# Design review: a nanobody against Stage V sporulation protein G

Target, Stage V sporulation protein G from unclassified Planctomycetota (possibly one domain of it): MVITEVKIKLMPGREDKLRAFCSVTLDDSLVIRELKVIEGSKGTFVAMPSRKLTEKCSRCGVKNHIRSFYCNECGAKLIPQKGFKDVKGNPKFHAEIAHPINTQAREYIQKTVLDAYGKEVQLSAQPGYKPSAMEDLTEE

Starting nanobody (VHH, 115 residues): QVQLQESGGGLVQAGGSLRLSCAVSGITSSDYDVYWYRQAPGKQRELVAIIEDDGTTNYADSAKGRFTISRDNTKNTVYLQMDNLKPEDTAVYYCNADYLPFSYWGQGTQVTVSS

Numbering is sequential along each chain. Nothing was measured in a lab: the structures were predicted, and each effect was judged from the modelled interface.

The site spanned strands and loops of the target. The binder's D33, E52 and D53 formed salt bridges with target K52, while CDR2 and nearby framework lay along target R67 to N72. CDR1 reached target E15 and D16, and CDR3 covered target I38, F45, S50 and H94. Each round made substitutions in the working design, the best nanobody so far, and was compared with it.

## Round 1: G26Y/Y35W

G26Y/Y35W, both in CDR1, weakened the modelled interaction. G26 had only grazed target E15, D16 and K17, whereas Y35 had rested against target H65 and F93 and hydrogen-bonded to H65. Both replacements added aromatic bulk, but the variant could not be placed reliably, so the contacts offered no explanation. The starting sequence remained the working design.

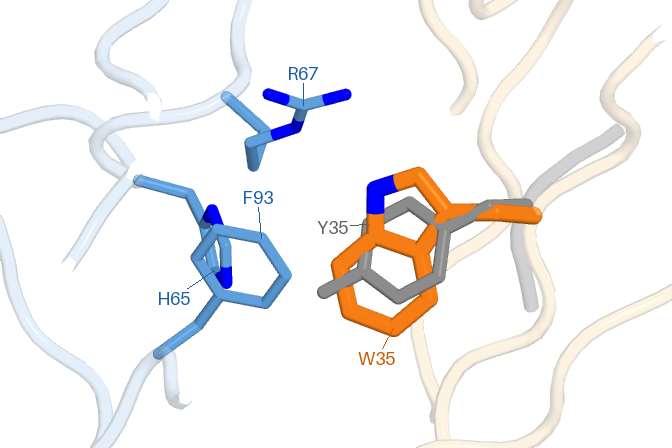
Y35W beside target H65, R67 and F93, with the old side chain gray, the new one orange and target residues blue. Here and below, any dashes link polar atoms that lie close in one sampled model; some don't hold up in repeat predictions, and the text doesn't count them.

## Round 2: G26Y/Y35W/T56K

With G26Y/Y35W/T56K, the modelled interaction was again weaker. The additional substitution put a long, positive lysine in CDR2, where threonine had touched target N72. It did not rescue the aromatic pair: the binding position stayed uncertain, and nothing was kept.

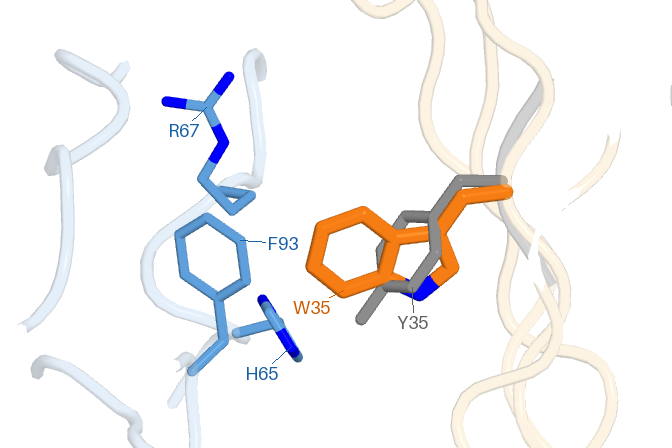
Y35W with target H65, R67 and F93.

## Round 3: D31F/Y99T

D31F/Y99T made the modelled interaction weaker and was dropped. D31 in CDR1 had no lasting contact, and Y99 in CDR3 only brushed target D16 and L18. Such light contacts did not explain why losing a charge and a ring, and adding a ring elsewhere, left no dependable pose.

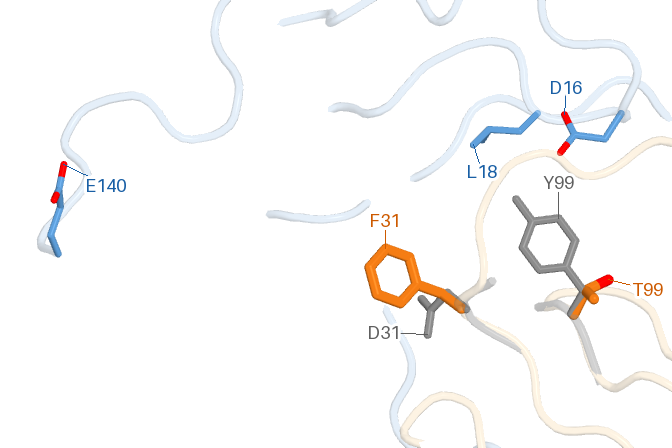
Y99T and D31F with target D16, L18 and E140.

## Round 4: G26K/N58L/D98Y

The modelled interaction weakened under G26K/N58L/D98Y, which was discarded. N58 in CDR2 had touched target S68 and hydrogen-bonded to N72 and the backbone of F69 and Y70, bonds a leucine side chain cannot make. That was a plausible cause, but position 26 also gained a charge, D98 in CDR3 lost one beside target H94, and no clear pose emerged.

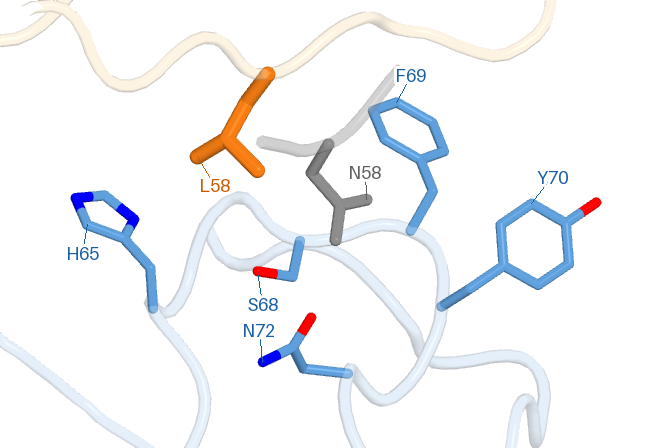
N58L with target H65, S68, F69, Y70 and N72.

## Round 5: N58T/F102Y

N58T/F102Y also gave a weaker modelled interaction. Threonine is polar, but may have been too short to reach the partners of N58. F102Y added a hydroxyl to the CDR3 ring lying against target F45. Without a reliable placement the effects could not be separated, and neither substitution was kept.

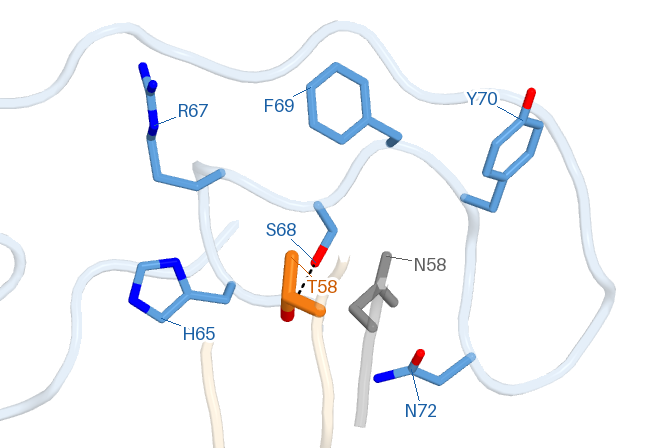
N58T with target H65 and R67 through Y70, plus N72.

## Round 6: S30D/Y59P

After S30D/Y59P, the modelled interaction was weaker, and the pair was set aside. S30 in CDR1 had no persistent contact, and Y59 in CDR2 only skimmed target F69 and Y70. Proline removes a backbone NH and might have distorted the stretch carrying N58, though no trustworthy pose was available to show it.

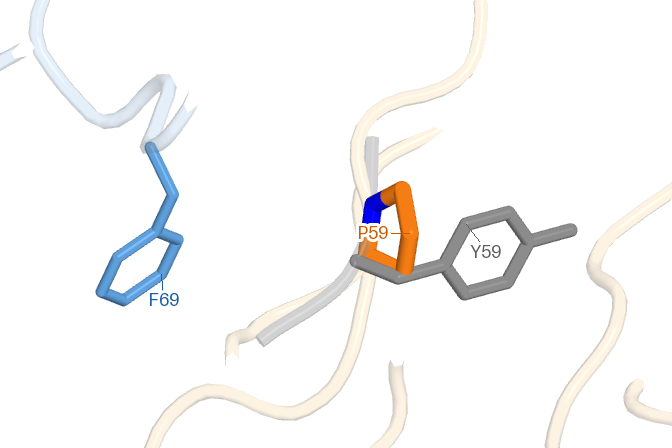
Y59P near target F69.

## Round 7: D31G/D33N

D31G/D33N weakened the modelled interaction and was not retained. D31 had no steady partner, but D33 in CDR1 had formed a salt bridge with target K52. Asparagine keeps roughly the same shape without the charge, so losing that attraction may explain the unresolved pose. The added flexibility of glycine could also have contributed.

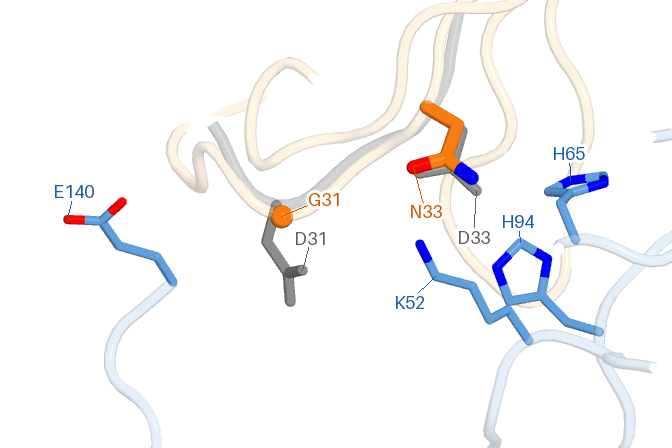
D33N and D31G, laid onto the earlier design's pose, with target K52, H65, H94 and E140.

## Round 8: D31Y/N58F

A weaker modelled interaction followed D31Y/N58F, leaving the working design unchanged. Phenylalanine could not reproduce the side-chain hydrogen bonds of N58 to the target loop around F69. The variant found no convincing placement, and the new ring at position 31 could not be ruled out as a cause.

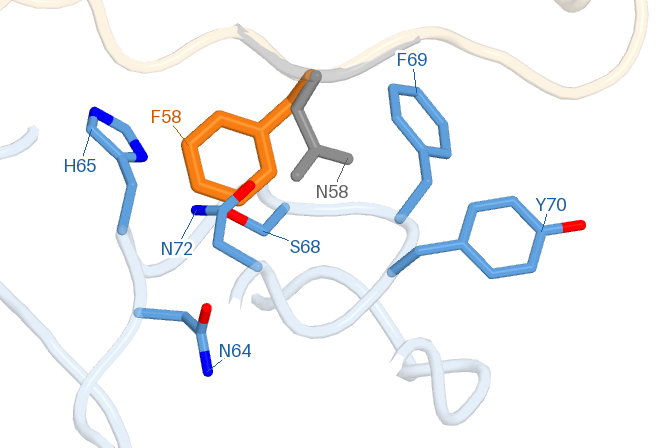
N58F, laid onto the earlier design's pose, with target S68, F69, Y70 and N72.

## Round 9: G26L/Y59T

G26L/Y59T left the modelled interaction about the same. L26 settled against target K17, which glycine had only grazed, and T59 skimmed target F69 and Y70 as tyrosine had. Position 26 therefore appeared to have room for a side chain, and position 59 seemed not to need its ring. Neither substitution was carried forward.

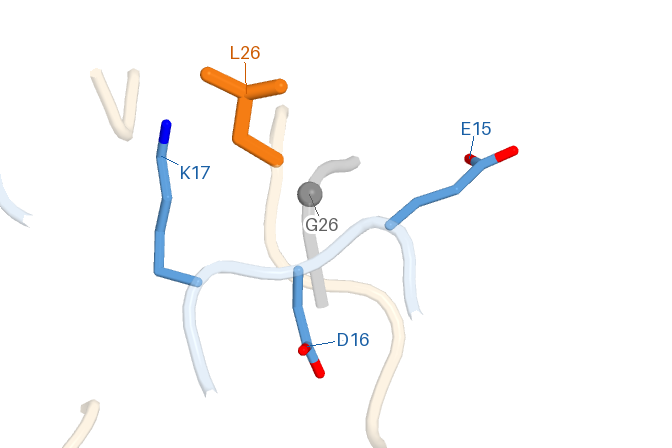
G26L with target E15, D16 and K17.

## Round 10: T56Y/N58R

With T56Y/N58R in CDR2, the modelled interaction got weaker. Tyrosine added bulk beside target N72. Arginine can donate hydrogen bonds, but is much longer than asparagine and probably could not reproduce its geometry. The pose was uncertain and the pair was dropped, like every earlier variant that replaced N58.

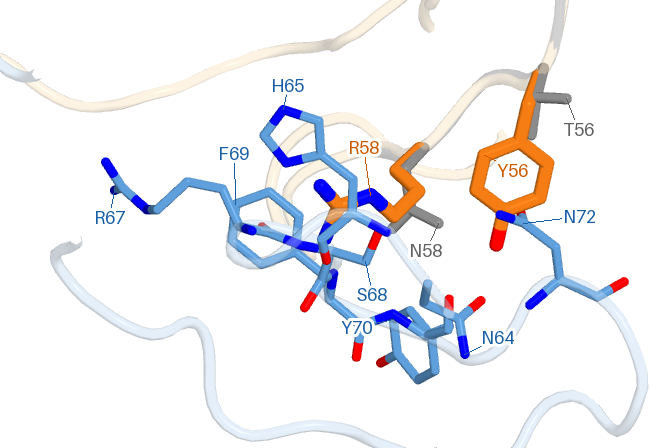
N58R and T56Y, laid onto the earlier design's pose, with target S68, F69, Y70 and N72.

## Round 11: S30G/L100F

S30G/L100F strengthened the modelled interaction and became the working design. G30, like serine, had no regular contact, and F100 in CDR3 met target S50 and H94 as leucine had. Nearby, binder Y99 gained contact with target D16, and binder F102 with target I38.

The binder also lost the V2 contact with target K17, the T28 hydrogen bond to target D16 and the Y35 contact with target F93. The loops may have settled differently, but neither substitution could be credited alone.

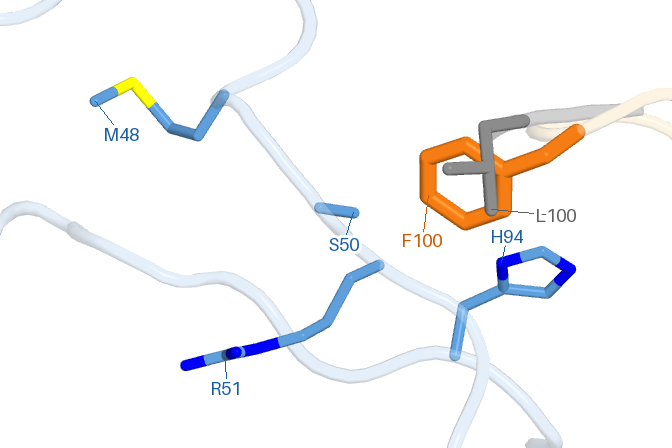
L100F with target M48, S50, R51 and H94.

## Round 12: T56K/F100L/P101T

The modelled interaction grew stronger with T56K/F100L/P101T, and all three were carried forward. The restored L100 left target S50 and H94 for K17, L18 and I38, whose aliphatic portions suit leucine. T101 gave up proline's contact with target I38, and K56 only brushed target N72. Binder T28 regained hydrogen bonding to target D16, and binder E52 met target H65.

Because leucine had also been present at the start, its new location suggested a rearranged CDR3, perhaps freed by removing proline.

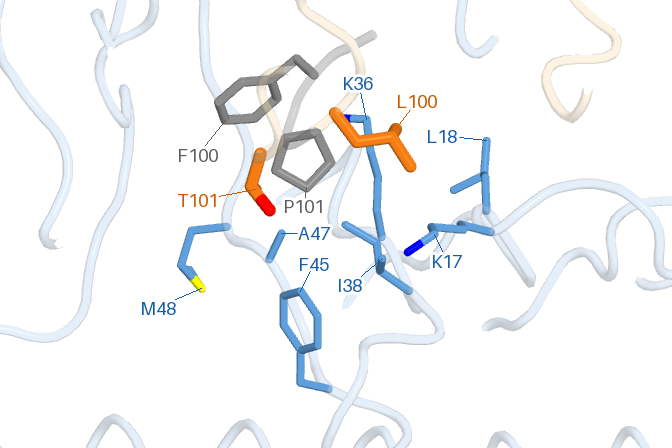
F100L and P101T with target K17, L18, K36, I38 and F45.

## Round 13: Y35T/D98Y/F102L

Y35T/D98Y/F102L made the modelled interaction far weaker and was discarded. Y98 did gain contacts, lying along target K92, F93 and H94 and hydrogen-bonding to the backbone of F93 and H94. However, T35 lost tyrosine's hold on target H65 and only grazed F93, while L102 lost target F45. Removing the established aromatic contacts probably outweighed the new ones.

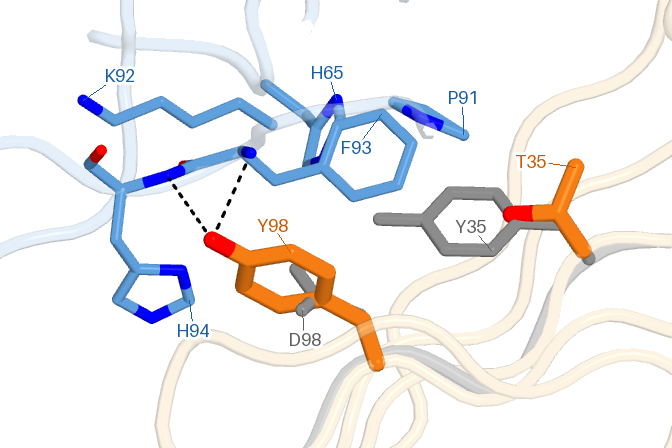
D98Y and Y35T with target H65 and P91 through H94.

## Round 14: T28I/Y99S

Under T28I/Y99S the modelled interaction weakened, so the working design stood. T28 had touched target E15, and both T28 and Y99 had hydrogen-bonded to target D16. I28, lacking a hydroxyl, made no lasting contact, and the short S99 only skimmed target H94.

Binder L100 slid from target K17, L18 and I38 back to S50 and H94, while binder T101 met I38. The bonds to D16 may have helped hold CDR3 in place.

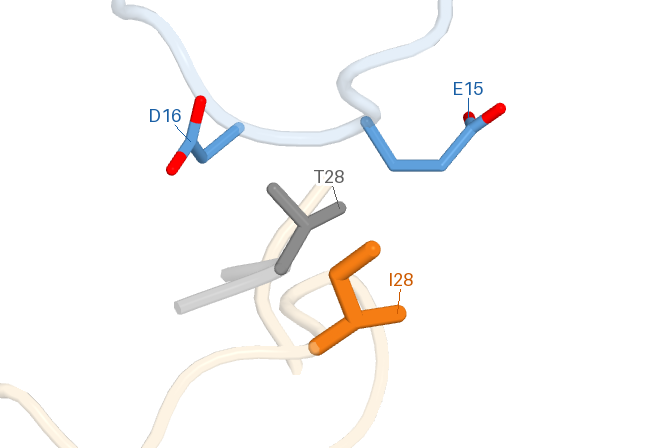
T28I with target E15 and D16.

## Round 15: I27K/D33Q

I27K/D33Q, both in CDR1, left the modelled interaction far weaker, with no credible pose, and was dropped. I27 had only lightly touched target D16. Glutamine at 33, like asparagine earlier, could not form the salt bridge with target K52. This again suggested a need for negative charge, although lysine at 27 may also have disturbed the loop.

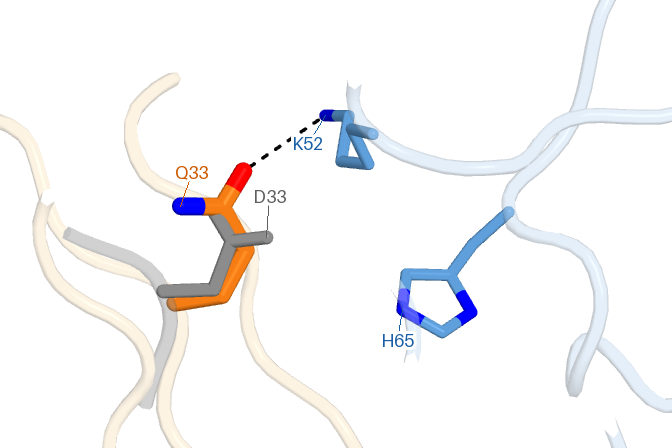
D33Q with target K52 and H65.

## Round 16: G26Y/S103Q

G26Y/S103Q yielded a stronger modelled interaction and entered the working design. Y26 spread against target E15, D16 and K17, offering a broad surface where glycine had almost none. In CDR3, the longer Q103 reached target F93, whereas serine had touched N90. The backbone of binder T57 also gained a hydrogen bond to target N72. Either substitution could have driven the gain, but Y26 was evidently tolerated here, despite rounds 1 and 2.

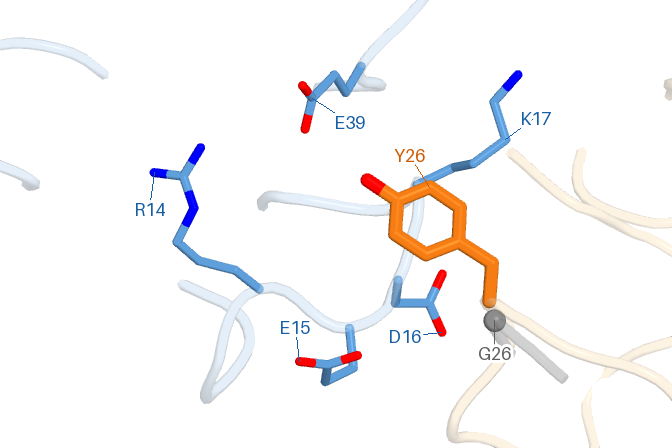
G26Y with target R14, E15, D16, K17 and E39.

## Round 17: Y35W/T57N

The modelled interaction strengthened with Y35W/T57N, and both were kept. W35 lost tyrosine's hydrogen bond to target H65, but its larger ring covered F93 as well as H65 and R67. N57 in CDR2 preserved the backbone hydrogen bond to target N72. Binder V2 lost target K17, and binder Y26 lost target E15 and D16.

Wider aromatic contact was a plausible reason for the gain, though it was not isolated. Y26 and W35 had together weakened the modelled interaction in round 1, so their effect appeared to depend on the surrounding sequence.

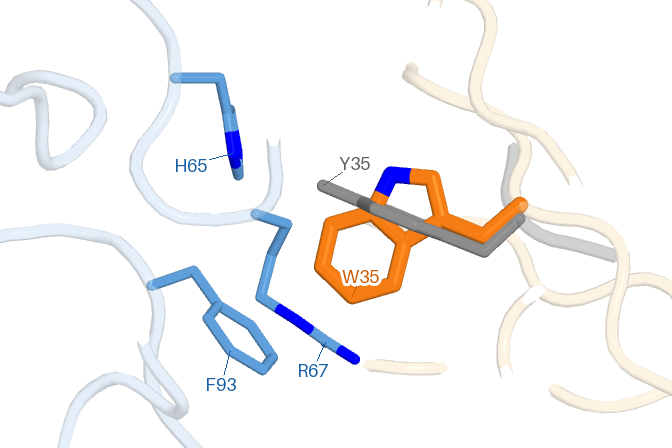
Y35W with target H65, R67 and F93.

## The final design

The round 17 design was the best overall, with a confidently predicted interface and a far stronger modelled interaction than the start. It carried G26Y/S30G/Y35W/T56K/T57N/P101T/S103Q.

Final sequence: QVQLQESGGGLVQAGGSLRLSCAVSYITSGDYDVWWYRQAPGKQRELVAIIEDDGKNNYADSAKGRFTISRDNTKNTVYLQMDNLKPEDTAVYYCNADYLTFQYWGQGTQVTVSS

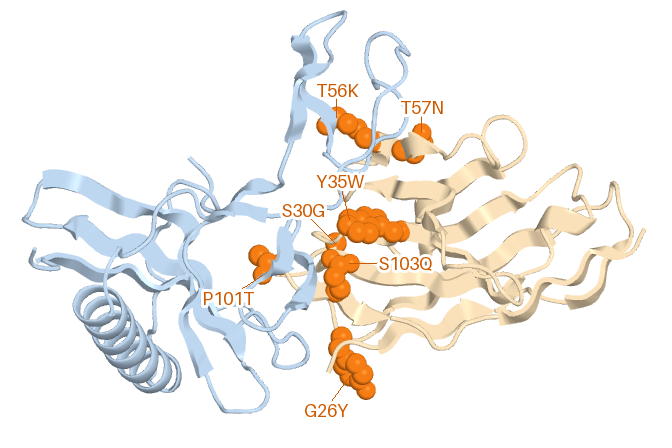
The final complex, with the target pale blue, the binder pale orange and side chains that differ from the start as orange spheres.

## What this target wants from a binder

The predictions favored acidic residues at binder 33, 52 and 53 around target K52, and asparagine at 58 to hydrogen-bond to the backbone of target F69 and Y70. Framework residues completed that side of the interface: Y37 and L47 met target R67, L47 and A60 met F69, and D61 bonded to Y70 and K77.

They also favored a large aromatic at binder 35 against target H65, R67 and F93, and hydroxyl-bearing T28 and Y99 beside target D16. In the final CDR3, leucine at 100 lay against target K17, L18, K36 and I38, and phenylalanine at 102 against F45. Polar T101 hydrogen-bonded to target K92, and Q103 touched F93.

The predictions argued against neutralizing D33, replacing N58, shrinking the rings at 35 and 102, or removing the hydrogen bonds to target D16. Every substitution was tested alongside others, so these preferences remained inferences.